An arginine on one helix of the target, an acyl-CoA dehydrogenase from Staphylococcus, offered a binder two things at once: a charged tip to pair with and a long stem to pack against. The starting binder, a nanobody, used both. All structures and outcomes here came from computation, and none was checked at the bench.

Target: MHIPSCYLGIAQAARNYAVDFAIQHSPNSIEGTIATLPTVQQNLGKMETLLLCARQFLWSTAKGYQQYKDDSQIRNSTSASKVMVMNQGLEVIDLAMRIVGAKSLEMNRPLQRYYRDMRAGLHNPPMEDAAYTNIAKSITDTF

Starting nanobody: QVQLQESGGGLVQAGGSLRLSCAASGNISGFRYYGWYRQAPGKEREFVAAILRSSGIYYADSVKGRFTISRDNAKNTVYLQMNSLKPEDTAVYYCASEAGYYWGQGTQVTVSS

Predicted starting complex, target first:
């Protein structure tokens, strides 16, 4: 059915890890933490934007499902929200890895675990190609 | 299903070069991460290099300036060019994708002094 809210939680954990790293990491080569670096700020902002969009889409879908379950538009939103949360979640973790850098790529680091957990969710139905096919059929309904 | 197949390992003298290849096949559309890890006898597997879809390229400090990771998307192949090899680079080198969700079987690299 629908576990996109737990995958949103994984993406949130990755975001929290990267934010905490950025505000605590103060290399000798700069005056403050890396959170003051322009490139880090751009990645943090993009990561938060993706999370805001994913959360609102999931929320709107969940609210609509309570009121109008079995409506075809809600079925499309349900499938679309899972696909979008998964794809946006992977992008959030990718951005988090860029903020943390090479240390995030060492064995058994949290961001790698979060990425693997998110990736496992791609194999839960609906899979992306099936979701797109069903949505397309819904909007081209010939019967 | 997904397969990662390494090649290019072997015996080489110190100061020499090798190029490792990792051919990816199967349902690999949308993969965001490829990397190389290595494991010397009696040691833990360690990070070597990675290339992320967003063009991020990362190296362990021990290989910076000597190793280069690259990707050929048309061939679904990731390469590790290893120059100025040292005996401490001797290890089994593993290709990994998707943050270690998939692994190859490894290829032996032996650097003699």
């Amino acid at each position: 059915m629908h576990i996109p809210s737990c995958y949103l939680g994984i993406a949130q954990a990755a975001r929290n890890y990267a934010v905490d790293f950025a505000i605590q990491h103060s290399p000798n080569s700069i005056e403050g933490t890396i959170a003051t670096l322009p490139t880090v700020q751009q990645n943090l902002g993009k990561m938060e934007t993706l999370l805001l969009c994913a959360r609102q889409f999931l929320w709107s879908t969940a609210k609509g499902y309570q009121q109008y379950k079995d409506d075809s538009q809600i079925r499309n939103s349900t499938s679309a929200s899972k696909v979008m949360v998964m794809n946006q979640g992977l992008e959030v973790i990718d951005l988090a890895m860029r903020i943390v850098g090479a240390k995030s790529l060492e064995m058994n680091r949290p961001l790698q675990r979060y990425y693997r957990d998110m990736r496992a969710g791609l194999h839960n139905p609906p899979m992306e190609d099936a979701a797109y096919t069903n949505i397309a059929k819904s909007i081209t309904d010939t019967f | 299903q997904v397969q990662l197949q390494e090649s290019g390992g072997g015996l080489v003298q110190a100061g020499g070069s090798l190029r490792l290849s990792c051919a990816a096949s199967g349902n690999i559309s949308g993969f965001r991460y490829y990397g190389w890890y290595r494991q010397a006898p009696g040691k833990e597997r360690e990070f070597v290099a990675a290339i992320l879809r967003s063009s991020g390229i990362y190296y362990a400090d021990s290989v910076k300036g000597r190793f280069t990771i690259s990707r050929d998307n048309a061939k679904n192949t990731v390469y590790l060019q290893m120059n100025s090899l040292k005996p401490e680079d001797t290890a089994v080198y593993y290709c990994a994708s998707e943050a270690g969700y998939y692994w190859g079987q490894g290829t032996q690299v032996t650097v003699s002094s």

Numbering runs sequentially along each chain, without an antibody scheme. The arginine was the target's Arg119, met by the nanobody's Phe31, Glu98 and Tyr101. Nearby, the nanobody's Arg32 paired with target Glu91, while its Tyr33, Phe47 and Tyr58 gathered around target Leu105. Every swap below was in the nanobody, and each mutant was compared with the parent, the best design up to that point.

## Positions 32 and 98 to 100

Arginine 32 to glycine, glutamate 98 to aspartate, alanine 99 to valine and glycine 100 to aspartate gave a mutant that ranked far lower. It could not be placed reliably on the target. In the parent, Glu98 of CDR3 hydrogen-bonded to target Tyr115 and formed a salt bridge with Arg119. The shorter aspartate may not have reached both, and glycine could not replace Arg32's salt bridge.

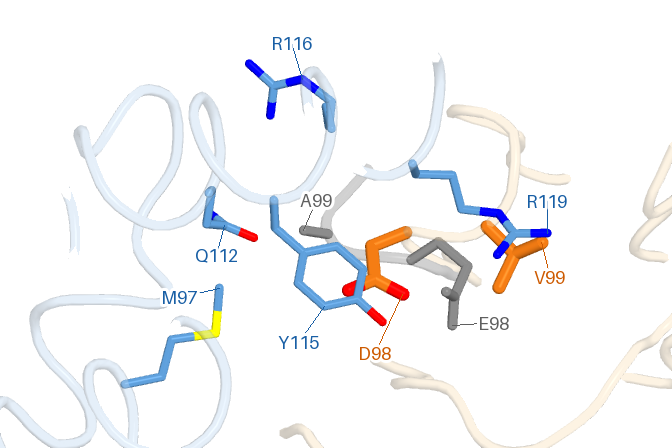
Glutamate 98 to aspartate and alanine 99 to valine, overlaid on the parent's pose near Tyr115 and Arg119, with old side chains gray, new ones orange and target residues blue. Throughout, dashed lines are the polar contacts of just the one model drawn; the discussion ignores those that don't recur across predictions.

## Positions 56 and 58

With glycine 56 to tyrosine and tyrosine 58 to methionine, both in CDR2, predicted affinity was higher. Flexible, nonpolar Met58 covered the same target residues as the ring had: Gly101, Ala102 and Leu105. Tyr56 only grazed target Arg98, and the nanobody's Tyr33 lost contact with Leu105, so the contacts did not readily explain the gain. This mutant became the parent.

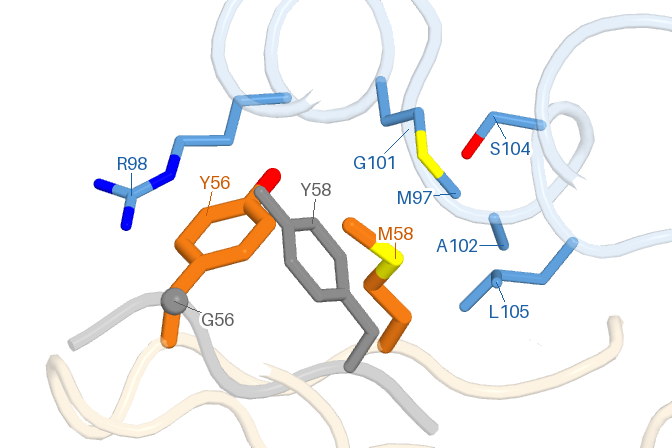
Tyrosine 58 to methionine and glycine 56 to tyrosine, beside target Arg98, Gly101, Ala102 and Leu105.

## Positions 54 and 58

Serine 54 to arginine with methionine 58 to tyrosine underperformed badly in silico, leaving no trustworthy binding mode. Ser54 had hydrogen-bonded to target Arg98, where another positive charge could be repelled. Since the starting design had accommodated Tyr58, arginine was the likelier cause.

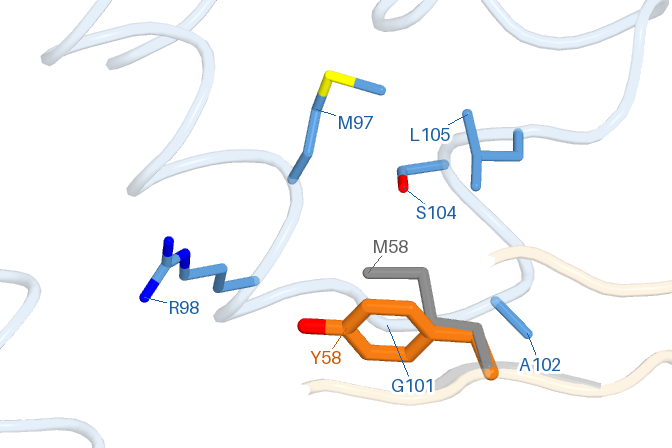
Methionine 58 to tyrosine on the parent's pose, near target Gly101, Ala102 and Leu105.

## Positions 33, 54, 56 and 101

Tyrosine 33 to leucine, serine 54 to arginine, tyrosine 56 to leucine and tyrosine 101 to phenylalanine were together expected to hurt greatly. The docking became uncertain. In this parent, Tyr33 of CDR1 hydrogen-bonded to target Asp94 and lay against Met97 and Tyr115. Leucine could offer nonpolar surface but no hydrogen bond, and Arg54 again risked repulsion.

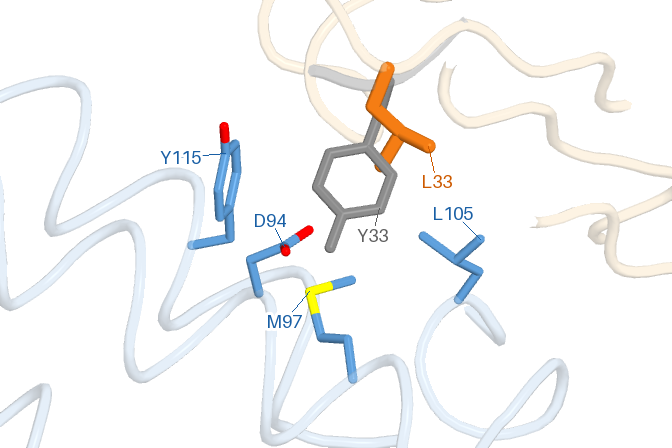
Tyrosine 33 to leucine on the parent's pose, among target Asp94, Met97 and Tyr115.

## Positions 32, 33, 101 and 102

Predicted affinity fell sharply with arginine 32 to phenylalanine, tyrosine 33 to lysine, tyrosine 101 to tryptophan and tyrosine 102 to threonine. No dependable complex emerged. Lysine might have paired with target Asp94, but it lacked Tyr33's flat packing face. Tryptophan may also have been too large where Tyr101 lay along target Arg116, Arg119 and Ala120.

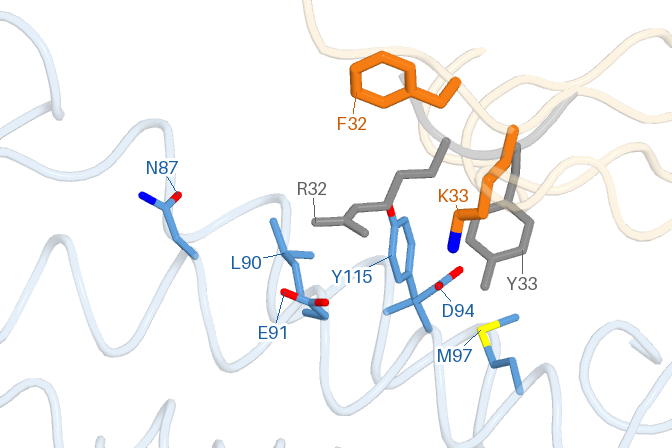
Tyrosine 33 to lysine and arginine 32 to phenylalanine on the parent's pose, near target Glu91, Asp94 and Tyr115.

## Positions 59 and 102

Tyrosine 59 to threonine plus tyrosine 102 to threonine ranked far below the parent, with its placement unresolved. Tyr59 had only brushed target Ala102, and Tyr102 the target's Arg119 and His123. Such light contacts did not account for the loss, though the rings may have supported the nanobody's own loops.

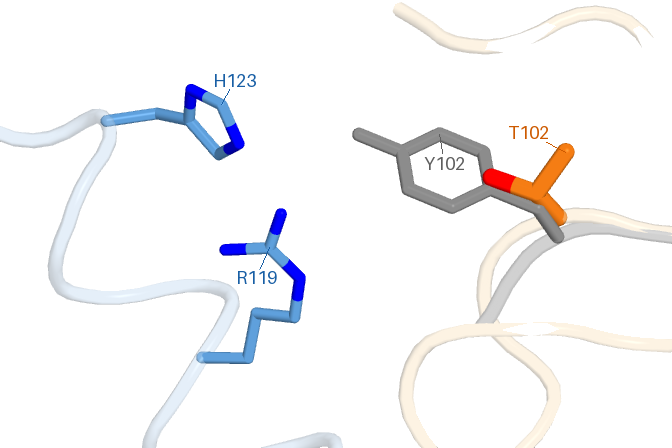
Tyrosine 102 to threonine on the parent's pose, beside target Arg119 and His123.

## Positions 54 and 56

For serine 54 to asparagine and tyrosine 56 to tryptophan, predicted affinity was lower. Trp56 settled against target Met97 and Arg98, and the nanobody's Arg53 gained a salt bridge with Glu91. Asn54, however, lost serine's hydrogen bond to Arg98 and found no steady partner. New contacts were evidently no guarantee of a better design.

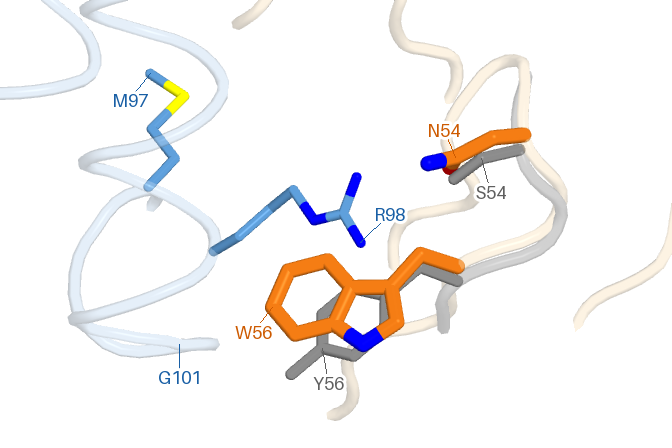
Tyrosine 56 to tryptophan and serine 54 to asparagine, near target Met97 and Arg98.

## Positions 31, 32, 99 and 102

A mutant combining phenylalanine 31 to valine, arginine 32 to glutamine, alanine 99 to proline and tyrosine 102 to arginine fared much worse in silico. Its orientation was left in doubt. Ala99 had made a backbone hydrogen bond to target Arg116, which proline's constrained backbone could disturb. Valine also offered target Arg119 less surface than Phe31 had.

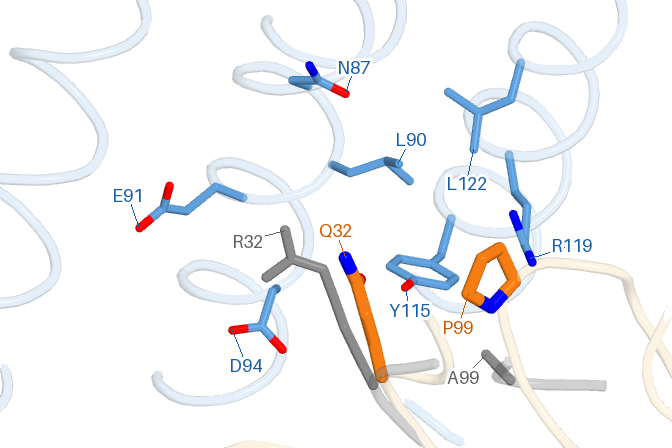
Alanine 99 to proline and arginine 32 to glutamine on the parent's pose, near target Asp94, Tyr115 and Arg119.

## Positions 54, 98, 101 and 102

Serine 54 to lysine, glutamate 98 to aspartate, tyrosine 101 to histidine and tyrosine 102 to phenylalanine ranked much lower. No convincing fit was found. Lysine would bring positive charge toward target Arg98, while the smaller Asp98 and His101 may have loosened the hold on Arg119.

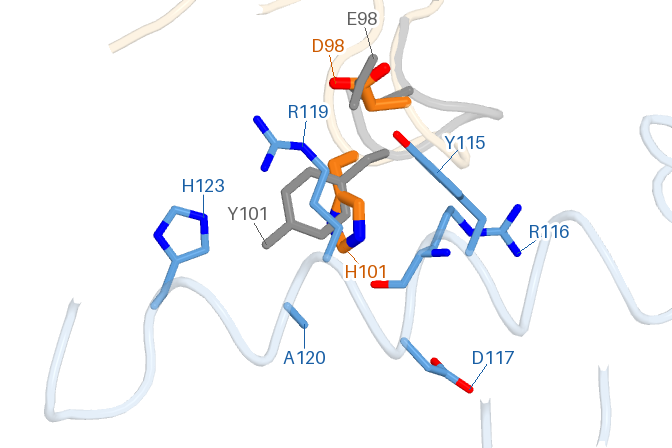
Tyrosine 101 to histidine and glutamate 98 to aspartate on the parent's pose, around target Tyr115, Arg116 and Arg119.

## Positions 33, 54, 58 and 99

A large drop in predicted affinity followed tyrosine 33 to phenylalanine, serine 54 to glutamate, methionine 58 to tyrosine and alanine 99 to valine. The complex was poorly defined, although glutamate complemented the charge of target Arg98. Phenylalanine lacked the hydroxyl for bonding to Asp94, and branched valine may have crowded target Gln112 and Tyr115.

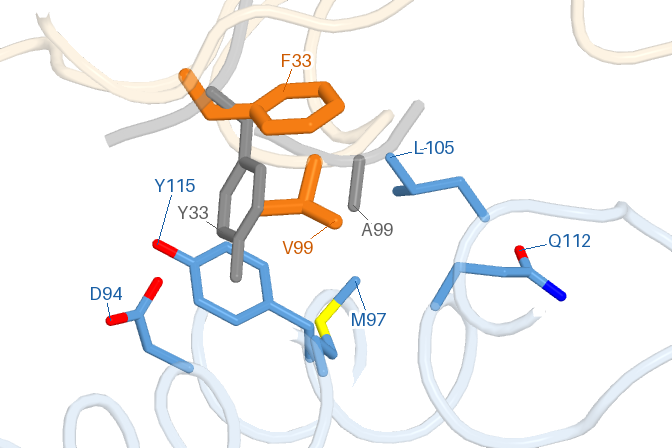
Alanine 99 to valine and tyrosine 33 to phenylalanine on the parent's pose, near target Asp94, Gln112 and Tyr115.

## Positions 28 and 56 to 58

Isoleucine 28 to threonine, tyrosine 56 to glycine, isoleucine 57 to threonine and methionine 58 to tyrosine outperformed the parent in silico. Tyr58 covered the same patch as methionine, and the other three positions made no steady target contact. Elsewhere, the nanobody's Arg32 gained a salt bridge with target Asp94, and Tyr33 packed against that aspartate. Framework Tyr37 lost its hydrogen bond to the Leu105 backbone, and Ala99 its contact with Tyr115.

The benefit may have come from a subtle reseating of the loops. All four swaps were carried forward into the new parent.

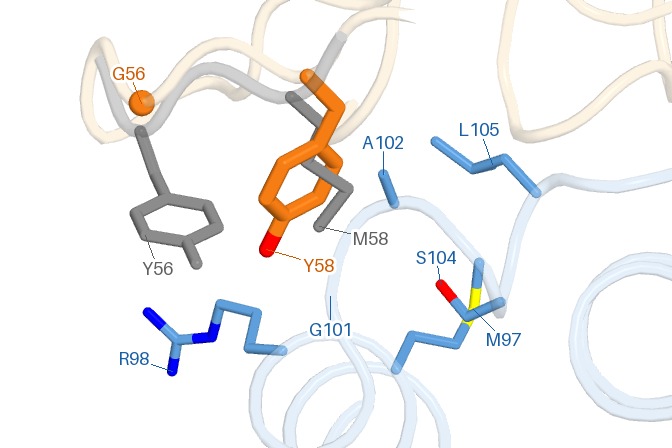
Methionine 58 to tyrosine and tyrosine 56 to glycine, beside target Arg98, Gly101, Ala102 and Leu105.

## Positions 52 and 59

Leucine 52 to isoleucine with tyrosine 59 to tryptophan was expected to hurt considerably. Leu52 had rested on target Arg98, whereas isoleucine, which branches nearer the backbone, merely skimmed Asp94. Trp59 stayed peripheral. Tyr37 and Ala99 recovered their lost contacts, but Arg32 and Tyr33 stopped packing on Asp94, suggesting that close fit around this aspartate mattered more.

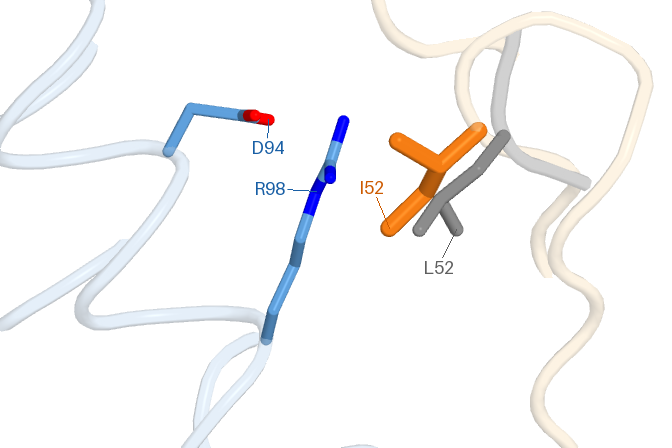
Leucine 52 to isoleucine, near target Asp94 and Arg98.

## Positions 32 and 100

Arginine 32 to proline and glycine 100 to proline lowered predicted affinity steeply. The nanobody had no clear seat on the target. Proline could not reproduce Arg32's salt bridge with Asp94. Gly100 had scarcely met target Arg116, but its flexibility may have helped shape CDR3.

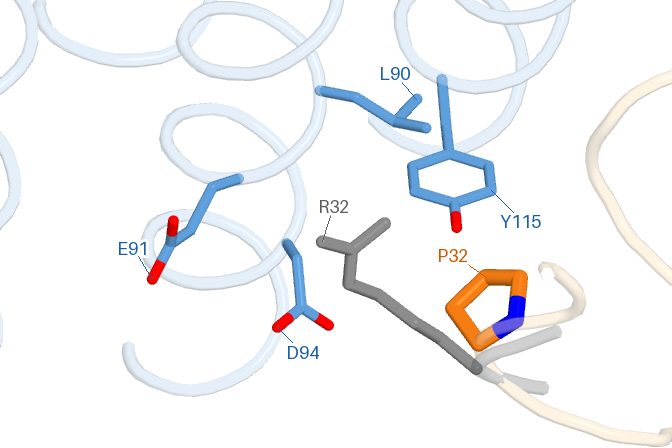
Arginine 32 to proline on the parent's pose, near target Asp94 and Tyr115.

## Positions 32, 33, 54 and 100

The mutant with arginine 32 to serine, tyrosine 33 to glycine, serine 54 to asparagine and glycine 100 to alanine ranked far lower. It yielded no credible pose. Both side chains gripping target Asp94 were gone, including the ring spanning Met97, Leu105 and Tyr115. Ser54 probably mattered less, having only a faint contact with Arg98 in this parent.

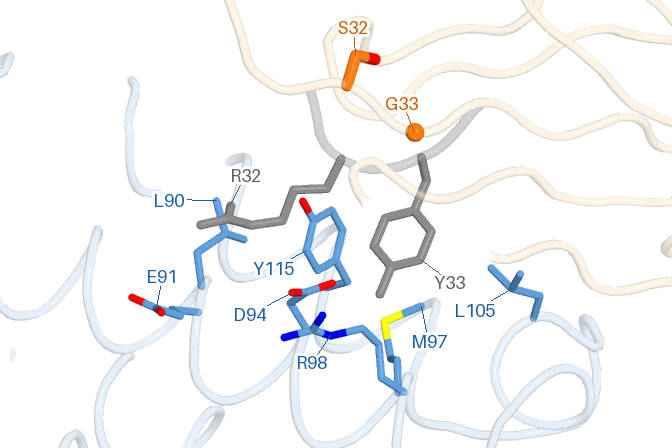
Tyrosine 33 to glycine and arginine 32 to serine on the parent's pose, near target Asp94, Met97, Leu105 and Tyr115.

## Positions 101 and 102

Tyrosine 101 to phenylalanine and tyrosine 102 to isoleucine underperformed by a wide margin in silico, with no reliable geometry. Phenylalanine kept a ring for target Arg116, Arg119 and Ala120, and Tyr102 had been marginal, so the old contacts offered little explanation.

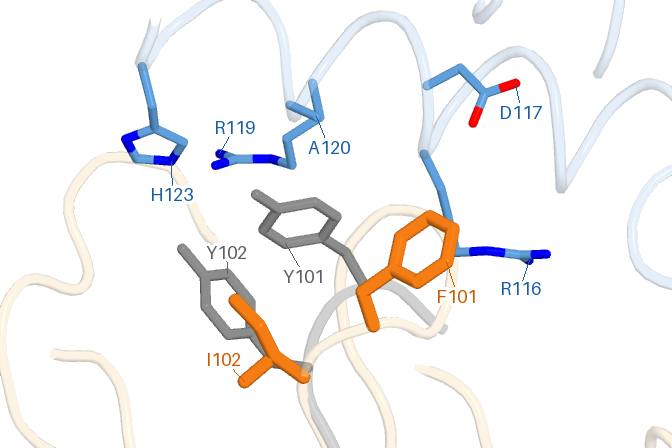
Tyrosine 101 to phenylalanine and tyrosine 102 to isoleucine on the parent's pose, near target Arg116, Arg119 and His123.

## Positions 52, 58, 99 and 100

Predicted affinity was much lower after leucine 52 to tyrosine, tyrosine 58 to leucine, alanine 99 to glycine and glycine 100 to valine. The binding mode was uncertain. Tyr52 may have crowded target Arg98, while glycine removed the methyl that had touched target Gln112.

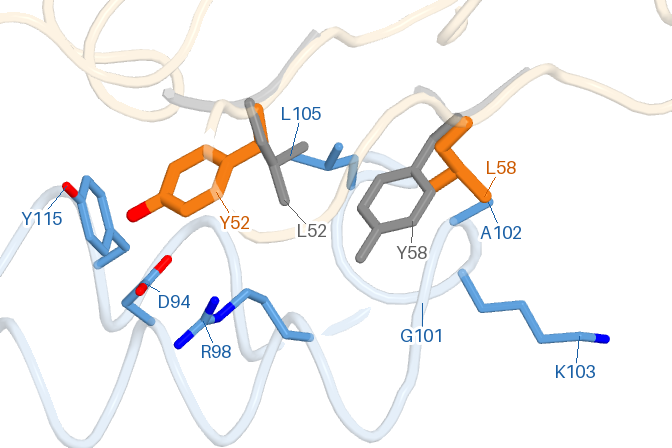
Tyrosine 58 to leucine and leucine 52 to tyrosine on the parent's pose, near target Arg98, Ala102 and Leu105.

## Positions 31, 58, 99 and 101

Phenylalanine 31 to glutamate, tyrosine 58 to histidine, alanine 99 to glutamate and tyrosine 101 to serine ranked far behind the parent. No firm placement resulted. The added acids might have suited the target's arginines, but both rings packing on Arg119 were removed. Histidine also brought a more polar ring to the patch around Leu105.

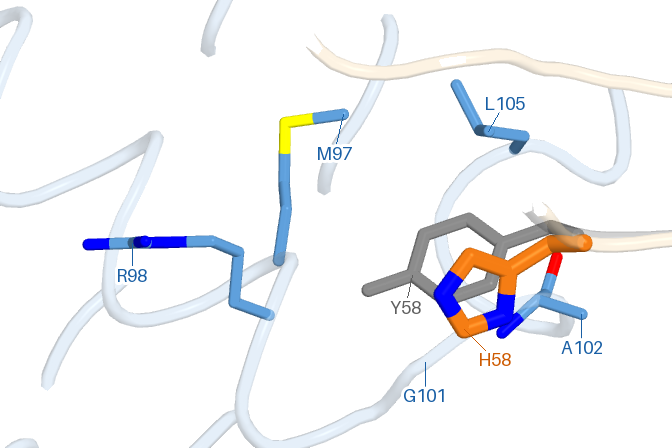
Tyrosine 58 to histidine on the parent's pose, beside target Gly101, Ala102 and Leu105.

## Positions 98 and 99

Glutamate 98 to valine with alanine 99 to serine was expected to hurt severely, and the interface could not be modelled dependably. Valine could form neither the salt bridge to target Arg119 nor the hydrogen bond to Tyr115. That seemed the likelier cause, though the serine was not tested alone.

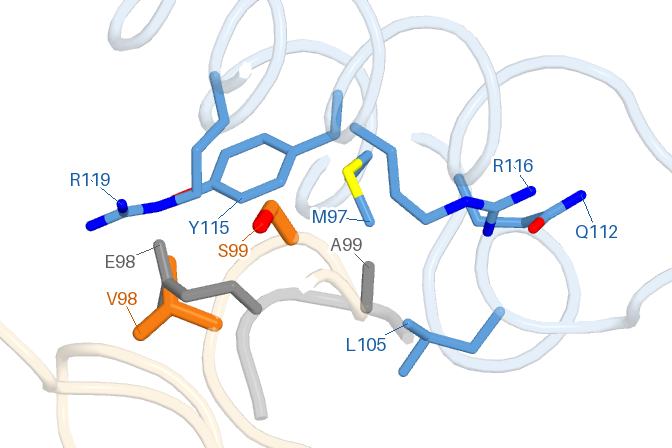
Alanine 99 to serine and glutamate 98 to valine on the parent's pose, near target Gln112, Tyr115 and Arg119.

## What the target wants

The best design was the mutant that introduced Thr28 and Thr57. It ranked far higher than the start and had a confidently predicted interface. Because Gly56 and Tyr58 had been restored, those two threonines were its only differences from the start, and neither steadily touched the target.

Final nanobody: QVQLQESGGGLVQAGGSLRLSCAASGNTSGFRYYGWYRQAPGKEREFVAAILRSSGTYYADSVKGRFTISRDNAKNTVYLQMNSLKPEDTAVYYCASEAGYYWGQGTQVTVSS

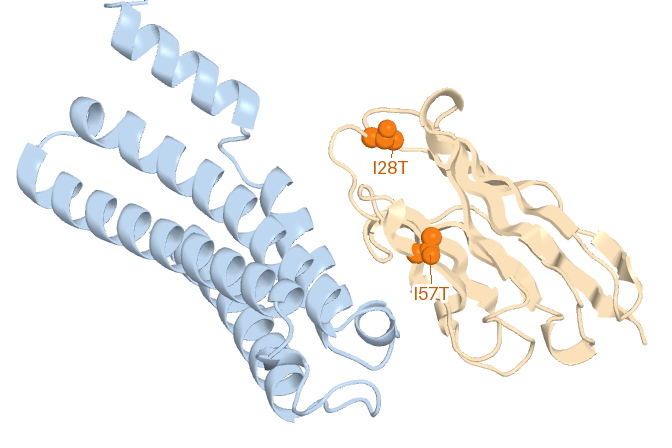
The final complex, with the target pale blue, the nanobody pale orange and side chains that differ from the start as orange spheres.

The predictions favored meeting the target's charges with both pairing and packing. Target Arg119 was best served by the nanobody's long, acidic Glu98, which also bonded to Tyr115, and by the rings of Phe31 and Tyr101. Target Asp94 was held by a positive Arg32 and a hydrogen-bonding Tyr33. Leucine at 52 suited target Arg98, tyrosine or methionine at 58 covered the Leu105 patch, and a small Ala99 fitted beside Gln112. Framework Tyr37 and Phe47 added packing on target Met107 and Leu105.

The predictions argued against shortening or neutralizing the charged anchors, replacing those rings, enlarging Ser54 or Gly100, and treating lightly contacting tyrosines such as 59 and 102 as spare. Since swaps always came in groups, these preferences remain inferences. The favored route kept the central contacts and adjusted residues at their margins.